# Mutating an antibody Fv against the phosphocarrier protein HPr

The target is HPr from an unclassified Anaerotruncus, a small protein whose family relays phosphate during bacterial sugar uptake.

Target sequence: MKEFHYTIRDELGLHARPASLLVKKAGELSSRIVVVKKGRKVDARRLFGVMSLGIRCGDAIKFKLEGPKEEEEAELLKRFCENTF

Starting Fv: VH: QVQLVQSGAEVKKPGASVKVSCRASGYTSSLYAISWVRQAPGQGLEWMGWILHVNGKTDYSQKLQGRVTMTTDTSTNTVYMELRTLQSDDTAVYYCARIEEDDDPYSYIGGLDVWGQGTTVTVSS VL: DVVMTQSPLSLPVTLGQPASISCRSSQSLVNIGGNNYLNWFQQGPGQSPRRLIYKASNRASGVPDRFSGSGSGTDFTLKISRVEAEDVGVYYCMQTLELRFTFGGGTKVEIK

Predicted structure:
Amino acid sequence: MKEFHYTIRDELGLHARPASLLVKKAGELSSRIVVVKKGRKVDARRLFGVMSLGIRCGDAIKFKLEGPKEEEEAELLKRFCENTF
Amino acid sequence: QVQLVQSGAEVKKPGASVKVSCRASGYTSSLYAISWVRQAPGQGLEWMGWILHVNGKTDYSQKLQGRVTMTTDTSTNTVYMELRTLQSDDTAVYYCARIEEDDDPYSYIGGLDVWGQGTTVTVSS
Amino acid sequence: DVVMTQSPLSLPVTLGQPASISCRSSQSLVNIGGNNYLNWFQQGPGQSPRRLIYKASNRASGVPDRFSGSGSGTDFTLKISRVEAEDVGVYYCMQTLELRFTFGGGTKVEIK
Repeated sequence: MKEFHYTIRDELGLHARPASLLVKKAGELSSRIVVVKKGRKVDARRLFGVMSLGIRCGDAIKFKLEGPKEEEEAELLKRFCENTF
Repeated sequence: QVQLVQSGAEVKKPGASVKVSCRASGYTSSLYAISWVRQAPGQGLEWMGWILHVNGKTDYSQKLQGRVTMTTDTSTNTVYMELRTLQSDDTAVYYCARIEEDDDPYSYIGGLDVWGQGTTVTVSS
Repeated sequence: DVVMTQSPLSLPVTLGQPASISCRSSQSLVNIGGNNYLNWFQQGPGQSPRRLIYKASNRASGVPDRFSGSGSGTDFTLKISRVEAEDVGVYYCMQTLELRFTFGGGTKVEIK
């Protein structure tokens, strides 16, 4: 299992558009991906779950990845976050 | 099974506001959103926006941004759509419809599977 | 926004004959899992729309098997194998790949 933290830079937080992009990206990866905020865990492939976390600009969240490609996909996902929100 | 029941027809004057309710019953534990769709007489379907039932998150169509507000009352399982500054071309049937997430692990959208009966809003001087 | 284009706009049909409606999207509706995020709706006169097809080809519950959907990517088709009188109305395609849903302009099916 690989995990990393990320702090949201998007001024509107993880609103519908960036959340949709995250969900699409998570669907492209083979790992099981979980988004964690303040102990709440949601599947990164479930848009309404992700949006239910109420993630705002400046919030720190954690990604957990499990799978055969977890290390390389964690790095890919981290780069994606840096470029998207 | 899930049913969406909307409030009754309304007649408004230009410049007024209208607030339409959509009450849901028969829900399971699935997360879902409610989409609002309107249809002017003789015209096609126009998406207005959606609201996430559990926390009131919304996204509105660009055309209606600034004039529409959607709210949720989780205690009564009801969502509301309010359209302000009404004009005659806002005359339409307003539908609520459920957006339920698909079981597909690579998808987040299942479509508009359940529709309300519609609420006719007539804007005339 | 994803633009959805339907053809024809009007489709007069003979009872018992097949009917076919086309829908094209401005971008691919396929997700990485291979599903096409296209829905078909039917709206009878004076009625609310009802879902016929989801994911391009899956019939919704209670929809007769004379309705079938096909297509992938940007080109989709709804077929009615044998039109019945209750099939009159307007048919809409709608994409759900992006949450800002967009509908096709509609196809009016009527008995000639």

The site is mostly helical. One stretch runs from Ala16 to Glu28 and includes Arg17 and Lys24. Another runs from Arg45 and Arg46 through the hydrophobic Leu47, Phe48 and Met51 to Gly54.

Antibody residues are always marked HC (heavy chain) or LC (light chain) and numbered sequentially along each chain, while unmarked residues belong to HPr. Each variant is built on the working design, meaning the best one so far, and compared with it. All structures and binding effects here are computed, and none has been tested experimentally.

## 1. HC L31R and A33K

HC Leu31 and HC Ala33, in CDR-H1, both pack against Phe48. Following these mutations, HPr is predicted to be bound far more weakly. No reliable pose emerges, so there are no new contacts to inspect. Long, charged side chains probably suit the surroundings of a phenyl ring poorly. The starting Fv remains the working design.

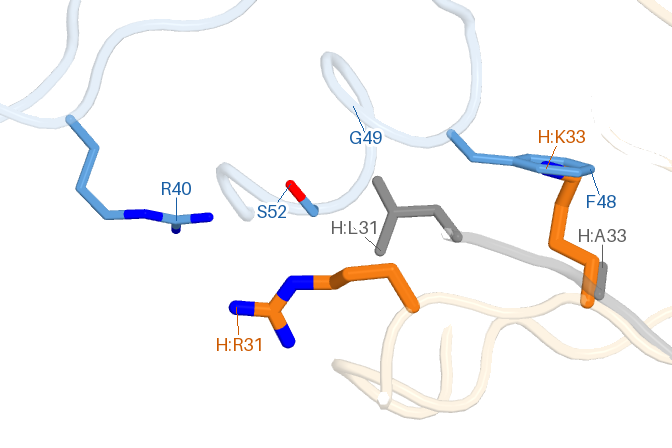
HC L31R and A33K laid onto the earlier pose near Phe48, Gly49 and Ser52, with old side chains gray, new ones orange and target residues blue. Dashes in these pictures mark polar contacts in a single prediction; the text follows the consensus of the predictions, so the two can differ.

## 2. HC A33M and Y106G, LC N31D

HC Ala33 touches Phe48, HC Tyr106 rests on Gly27, and LC Asn31 has no stable contact. The predicted affinity goes up, and this becomes the working design.

HC Met33 packs on Phe48, HC Gly106 only grazes Lys24 and Gly27, and LC Asp31 meets Lys24. HC Leu31 also reaches Gly49, HC Tyr108 reaches Ser20 and LC Tyr37 reaches Lys24, though the backbone of HC Asp102 loses its hydrogen bond to Arg46. Fuller hydrophobic packing and an acid near lysine could both help.

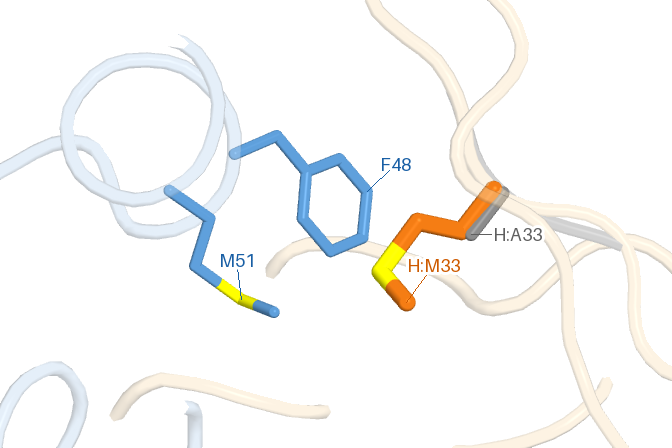
HC A33M beside Phe48 and Met51.

## 3. HC M33A and I99T, LC L97F

HC Met33 and HC Ile99 both lie against Phe48, while LC Leu97 makes no lasting contact. Introduced together, these mutations impair predicted binding, and are dropped.

HC Ala33 and HC Thr99 still touch Phe48, but HC Leu31 leaves Gly49. LC Phe97 packs on Lys24 and hydrogen bonds to it through the backbone. That addition apparently cannot offset the smaller side chains around Phe48.

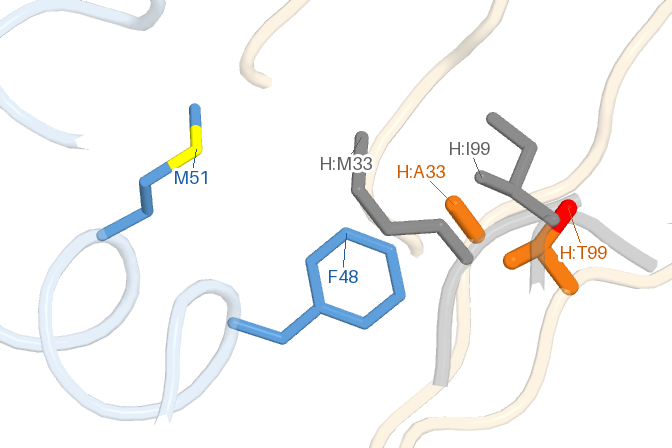
HC M33A and I99T beside Phe48 and Met51.

## 4. HC K57M and D103E

HC Lys57 touched Met51 at the start but no longer does so consistently, and HC Asp103 only brushes Arg46. For this pair, the modelled consequence is better binding, so both are carried forward.

HC Met57 packs on Met51, HC Glu103 has no stable contact, and LC Tyr37 leaves Lys24. Methionine offers lysine's reach without its charge, making it the likelier contributor beside a hydrophobic partner.

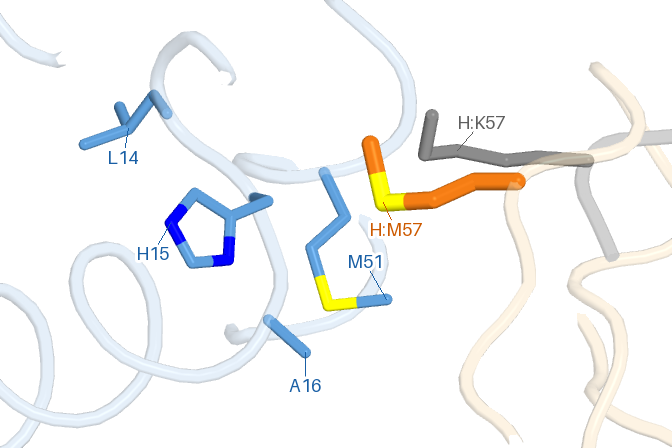
HC K57M near Leu14, His15, Ala16 and Met51.

## 5. HC E103D, Y108L and G110S, LC G33N

HC Tyr108 packs on Val23, Lys24 and Leu47 and hydrogen bonds to Lys24. The other mutated residues have no regular partner. Per the model, binding moves upward, giving a new working design.

HC Leu108 gives up the hydrogen bond but keeps the packing and adds Ser20, while neighboring HC Ile109 now meets Phe48. HC Asp103 brushes Arg46 again, and HC Ser110 and LC Asn33 make no stable contact. Leucine may simply fit this helix face better than a long, flat ring.

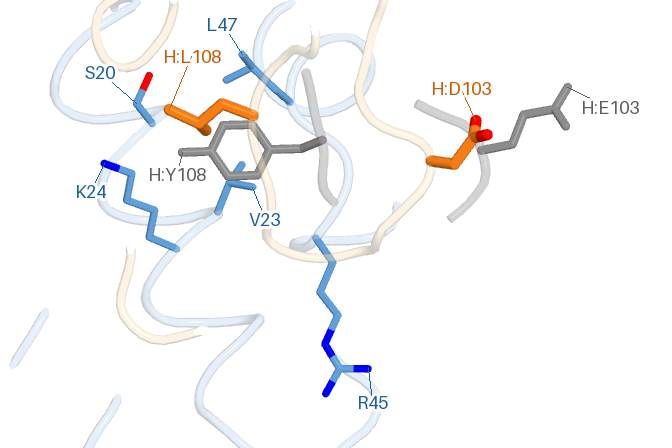
HC Y108L and E103D with Ser20, Val23, Lys24, Arg45 and Leu47.

## 6. HC L31I, V54I, N55L and S107F

HC Leu31 packs on Phe48 and HC Val54 on Ser52. HC Asn55 hydrogen bonds to the backbone of Met51 and Ser52, and HC Ser107 skims Val23 and Arg45. After these mutations, HPr is expected to be held far less well, and none is kept.

HC Ile31 still meets Phe48, but HC Ile54 and HC Phe107 make only glancing contact. HC Leu55 packs on Ser52 and cannot replace the hydrogen bonds, a likely cost. HC Met57 also loses Met51, and LC Leu99 loses Leu47.

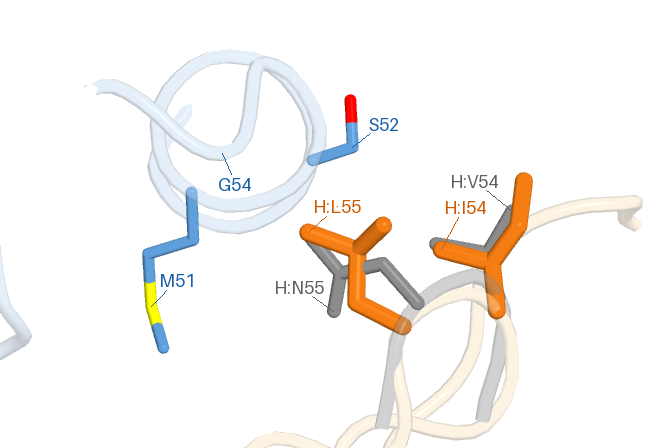
HC N55L and V54I beside Met51, Ser52 and Gly54.

## 7. LC I32S, A60S and T96D

LC Ile32 lightly touches Glu28, and LC Ala60 and LC Thr96 have no stable contact. Computed affinity rises, and the variant takes over as the working design.

The mutated positions gain no contacts themselves. Instead, salt bridges appear from LC Asp31 to Lys24 and from LC Glu98 to Arg17. HC Gly106 loses a backbone hydrogen bond with Arg45, and LC Leu99 leaves Leu47. The benefit looks indirect, perhaps through better placement of the light-chain loops.

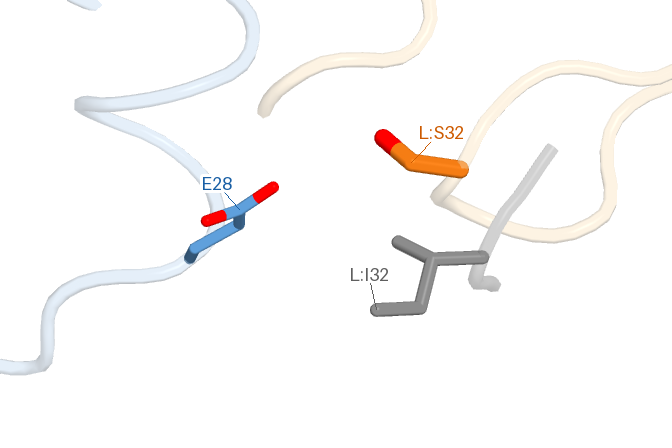
LC I32S beside Glu28.

## 8. HC L31I, N55D, E101N and L108Y

HC Leu31 covers Phe48 and Gly49, HC Asn55 bonds to the Met51 and Ser52 backbone, and HC Leu108 packs on Ser20, Val23, Lys24 and Leu47. HC Glu101 packs on Arg46 and Phe48, forms a salt bridge with Arg46, and hydrogen bonds to the Leu47 and Phe48 backbone.

In this Fv, the set severely impairs predicted binding and is discarded. The pose is too uncertain to read, and with so many anchors altered, no single mutation can be blamed.

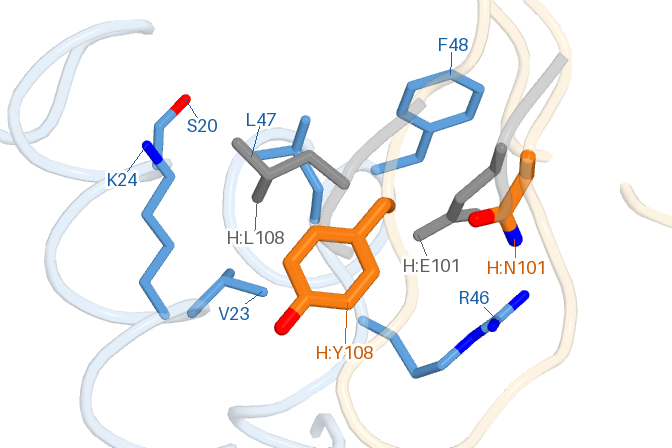
HC L108Y and E101N laid onto the earlier pose near Val23, Lys24, Arg46, Leu47 and Phe48.

## 9. HC Y32D, L52T, N55Y and I99L

HC Tyr32 grazes Phe48 and HC Ile99 packs on it. HC Leu52 lies against Met51 and Ser52, whose backbone HC Asn55 engages. Here the computed result is much weaker binding, so the working design stands.

Again there is no dependable pose. Plausibly, threonine provides too little hydrophobic surface and tyrosine cannot reproduce asparagine's short-range hydrogen bonds.

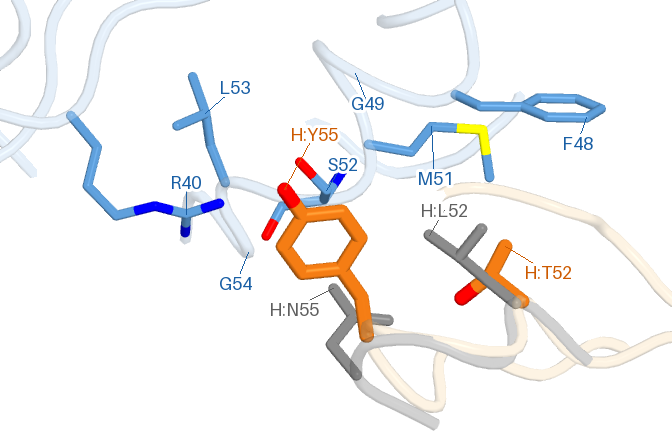
HC N55Y and L52T laid onto the earlier pose near Phe48, Met51, Ser52 and Gly54.

## 10. HC M57Q, P105E and L108Y

HC Met57 packs on Met51, HC Pro105 on Arg45, and HC Leu108 on Ser20, Val23, Lys24 and Leu47. The model puts binding sharply lower, and the variant is set aside.

The pose shifts. HC Gln57 only skims His15, Ala16 and Met51, and neither HC Glu105 nor HC Tyr108 holds a contact. HC Leu31 loses Gly49, while HC Val54 and HC Asn55 lose Ser52. Tyrosine was tolerated at HC 108 earlier, so any problem it causes probably depends on its surroundings.

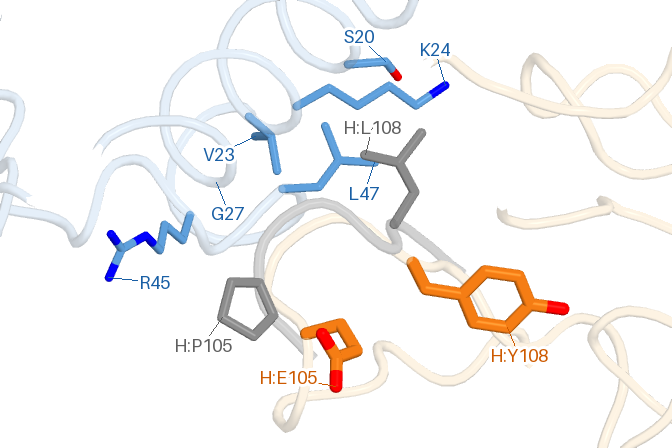
HC L108Y and P105E with Ser20, Val23, Lys24, Arg45 and Leu47.

## 11. HC E101S and D102E

HC Glu101 engages the Arg46 side chain and the Leu47 and Phe48 backbone, and HC Asp102 bonds to Arg46 through its own backbone. With these mutations, HPr is predicted to be bound far worse, so neither is retained.

HC Glu102 preserves the backbone bond, and LC Ser32 gains a hydrogen bond to Glu28. HC Ser101 keeps only the Phe48 packing. Short and uncharged, it loses the salt bridge and hydrogen bonds, which likely explains the drop.

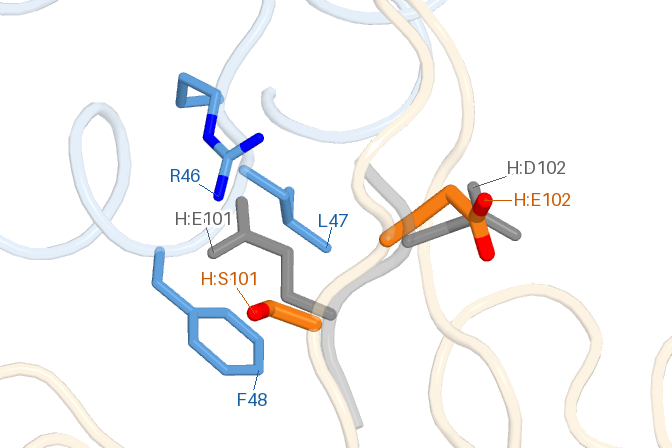
HC E101S and D102E beside Arg46, Leu47 and Phe48.

## 12. HC Y32P and P105A

HC Tyr32 lies at the edge of Phe48, and HC Pro105 rests on Arg45. Expected affinity falls steeply, leaving the working design unchanged.

Neither new residue holds a contact. HC Leu31 loses Gly49, and hydrogen bonds go from HC Asn55 to Ser52 and from HC Asp102 to Arg46. New contacts, HC Leu52 with Phe48, HC Glu101 with Leu47 and LC Ser32 with Glu28, do not compensate. Proline restricts the backbone, so adding or removing one may reshape either loop.

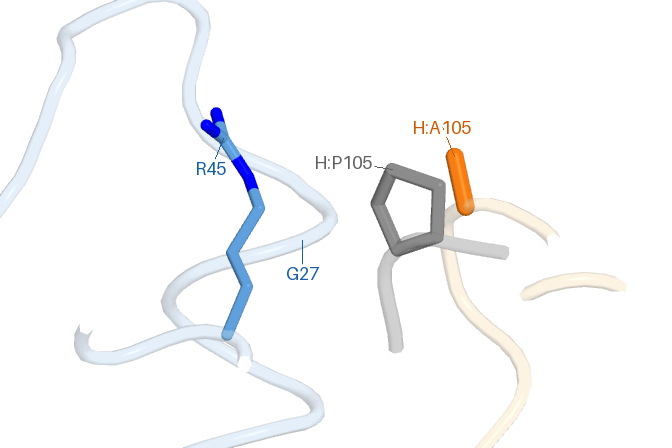
HC P105A near Gly27 and Arg45.

## 13. HC Y32M and N55D

HC Tyr32 makes marginal contact with Phe48, and HC Asn55 bonds to the Met51 and Ser52 backbone. Together, the mutations greatly weaken modelled binding and are left behind.

HC Met32 has no stable contact, and HC Asp55 merely brushes its former partners. Aspartate has asparagine's shape but cannot donate a side-chain hydrogen bond, which suggests that a donor is needed here. Losing HC Tyr32 may also contribute.

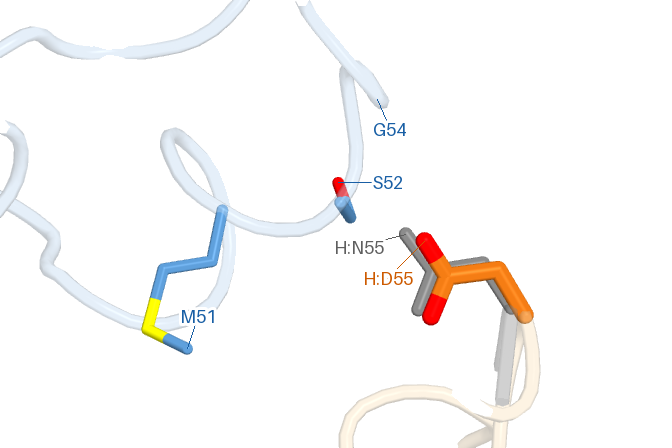
HC N55D beside Met51, Ser52 and Gly54.

## 14. HC S30N, D103E and L108Y, LC V30L

HC Asp103 now forms a salt bridge with Arg46, and HC Leu108 spans Ser20, Val23, Lys24 and Leu47. HC Ser30 and LC Val30 have no regular partner. The predicted effect is much poorer binding, and the variant is dropped.

HC Asn30 and LC Leu30 add no contacts. HC Glu103 keeps the salt bridge and packs on Arg46, but HC Tyr108 retains only Ser20 and Leu47. Although LC Ser32 bonds to Glu28, HC Asp102 loses its bond to Arg46, HC Pro105 leaves Arg45, and the LC Asp31 bridge to Lys24 breaks. Since HC D103E was tolerated before, the larger ring is the likelier cause.

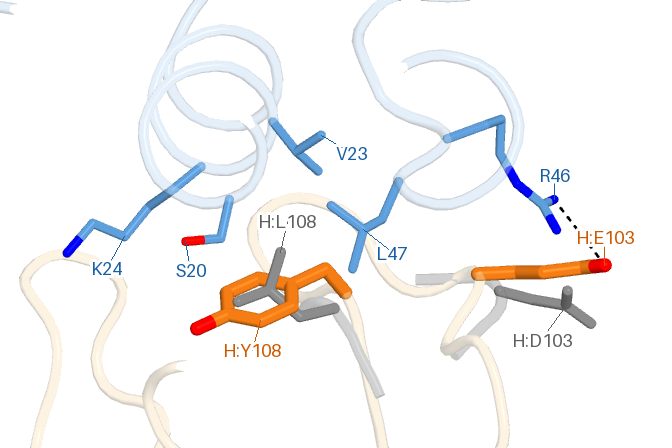
HC L108Y and D103E with Ser20, Val23, Lys24, Arg46 and Leu47.

## 15. HC L31Q and L52D, LC D31Q

HC Leu31 packs on Phe48 and Gly49, HC Leu52 packs on Met51 and Ser52, and LC Asp31 pairs with Lys24. According to the model, binding moves far downward, so the working design stays.

No trustworthy pose results. Putting polar groups against the hydrophobic patch while removing a matched charge is a plausible explanation.

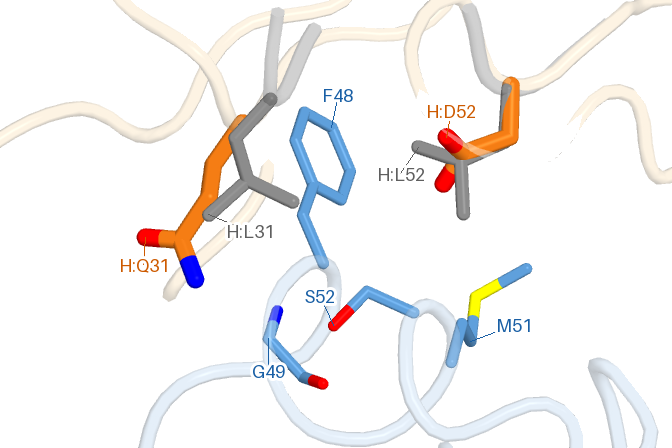
HC L31Q and L52D laid onto the earlier pose near Phe48, Gly49, Met51 and Ser52.

## 16. HC I99T, P105S and G106Y

HC Ile99 packs on Phe48 and HC Pro105 on Arg45, while HC Gly106 skims Val23, Lys24, Gly27 and Arg45. Following these mutations, predicted binding is far weaker, and they are not kept.

HC Thr99 still meets Phe48, HC Ser105 has no stable contact, and HC Tyr106 only grazes Arg45. HC Leu52 gains Phe48 and LC Leu99 regains Leu47, but HC Leu31 loses Gly49, HC Asn55 its bond to Ser52, and HC Leu108 Ser20. The proline and glycine may support a CDR-H3 shape that seats the wider interface.

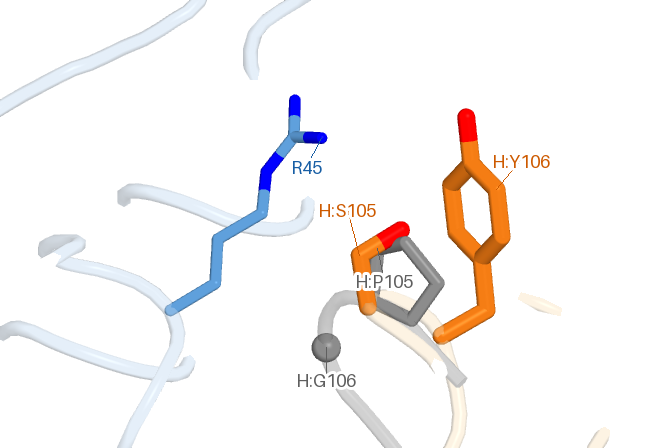
HC G106Y and P105S near Arg45, with the old binder laid onto the new pose.

## The resulting design

Variant 7 is the best overall, with a confidently modelled interface and predicted binding far better than at the start. It carries HC A33M, K57M, Y106G, Y108L and G110S, plus LC N31D, I32S, G33N, A60S and T96D.

Final Fv: VH: QVQLVQSGAEVKKPGASVKVSCRASGYTSSLYMISWVRQAPGQGLEWMGWILHVNGMTDYSQKLQGRVTMTTDTSTNTVYMELRTLQSDDTAVYYCARIEEDDDPGSLISGLDVWGQGTTVTVSS VL: DVVMTQSPLSLPVTLGQPASISCRSSQSLVDSNGNNYLNWFQQGPGQSPRRLIYKASNRSSGVPDRFSGSGSGTDFTLKISRVEAEDVGVYYCMQDLELRFTFGGGTKVEIK

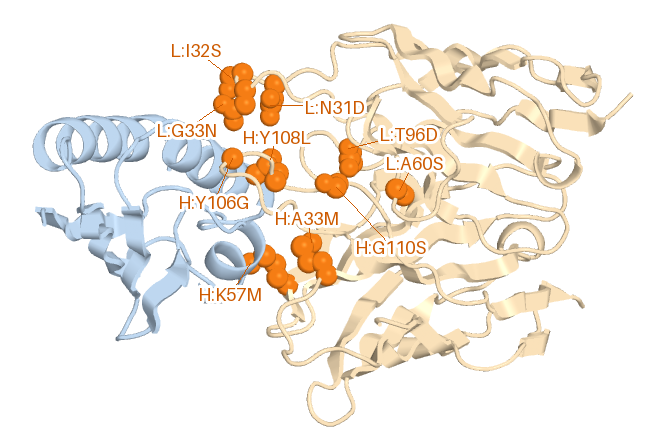
The final complex, with HPr pale blue, the Fv pale orange and side chains that differ from the start as orange spheres.

## What this HPr surface wants

No mutation was tried alone, so preferences at single positions are inferences. The predictions favor hydrophobic side chains around Phe48 and Met51: HC Leu31, Met33, Trp50, Leu52, Met57, Ile99 and Ile109. HC Leu108 extends that packing across Ser20, Val23, Lys24 and Leu47.

Around this core, they favor acids facing the basic residues: HC Glu101 and Asp103 at Arg46, LC Asp31 at Lys24 and LC Glu98 at Arg17. Target backbone matters too, with the HC Glu101 carboxylate bonding to Leu47 and Phe48, and the HC Asn55 amide to Met51 and Ser52.

The predictions argue against making the hydrophobic core smaller or more polar, replacing HC Glu101 or Asn55, or restoring tyrosine at HC 106 or 108. They also favor keeping HC Pro105, against Arg45, and HC Tyr32, which hardly touches HPr but may help hold its loop in shape.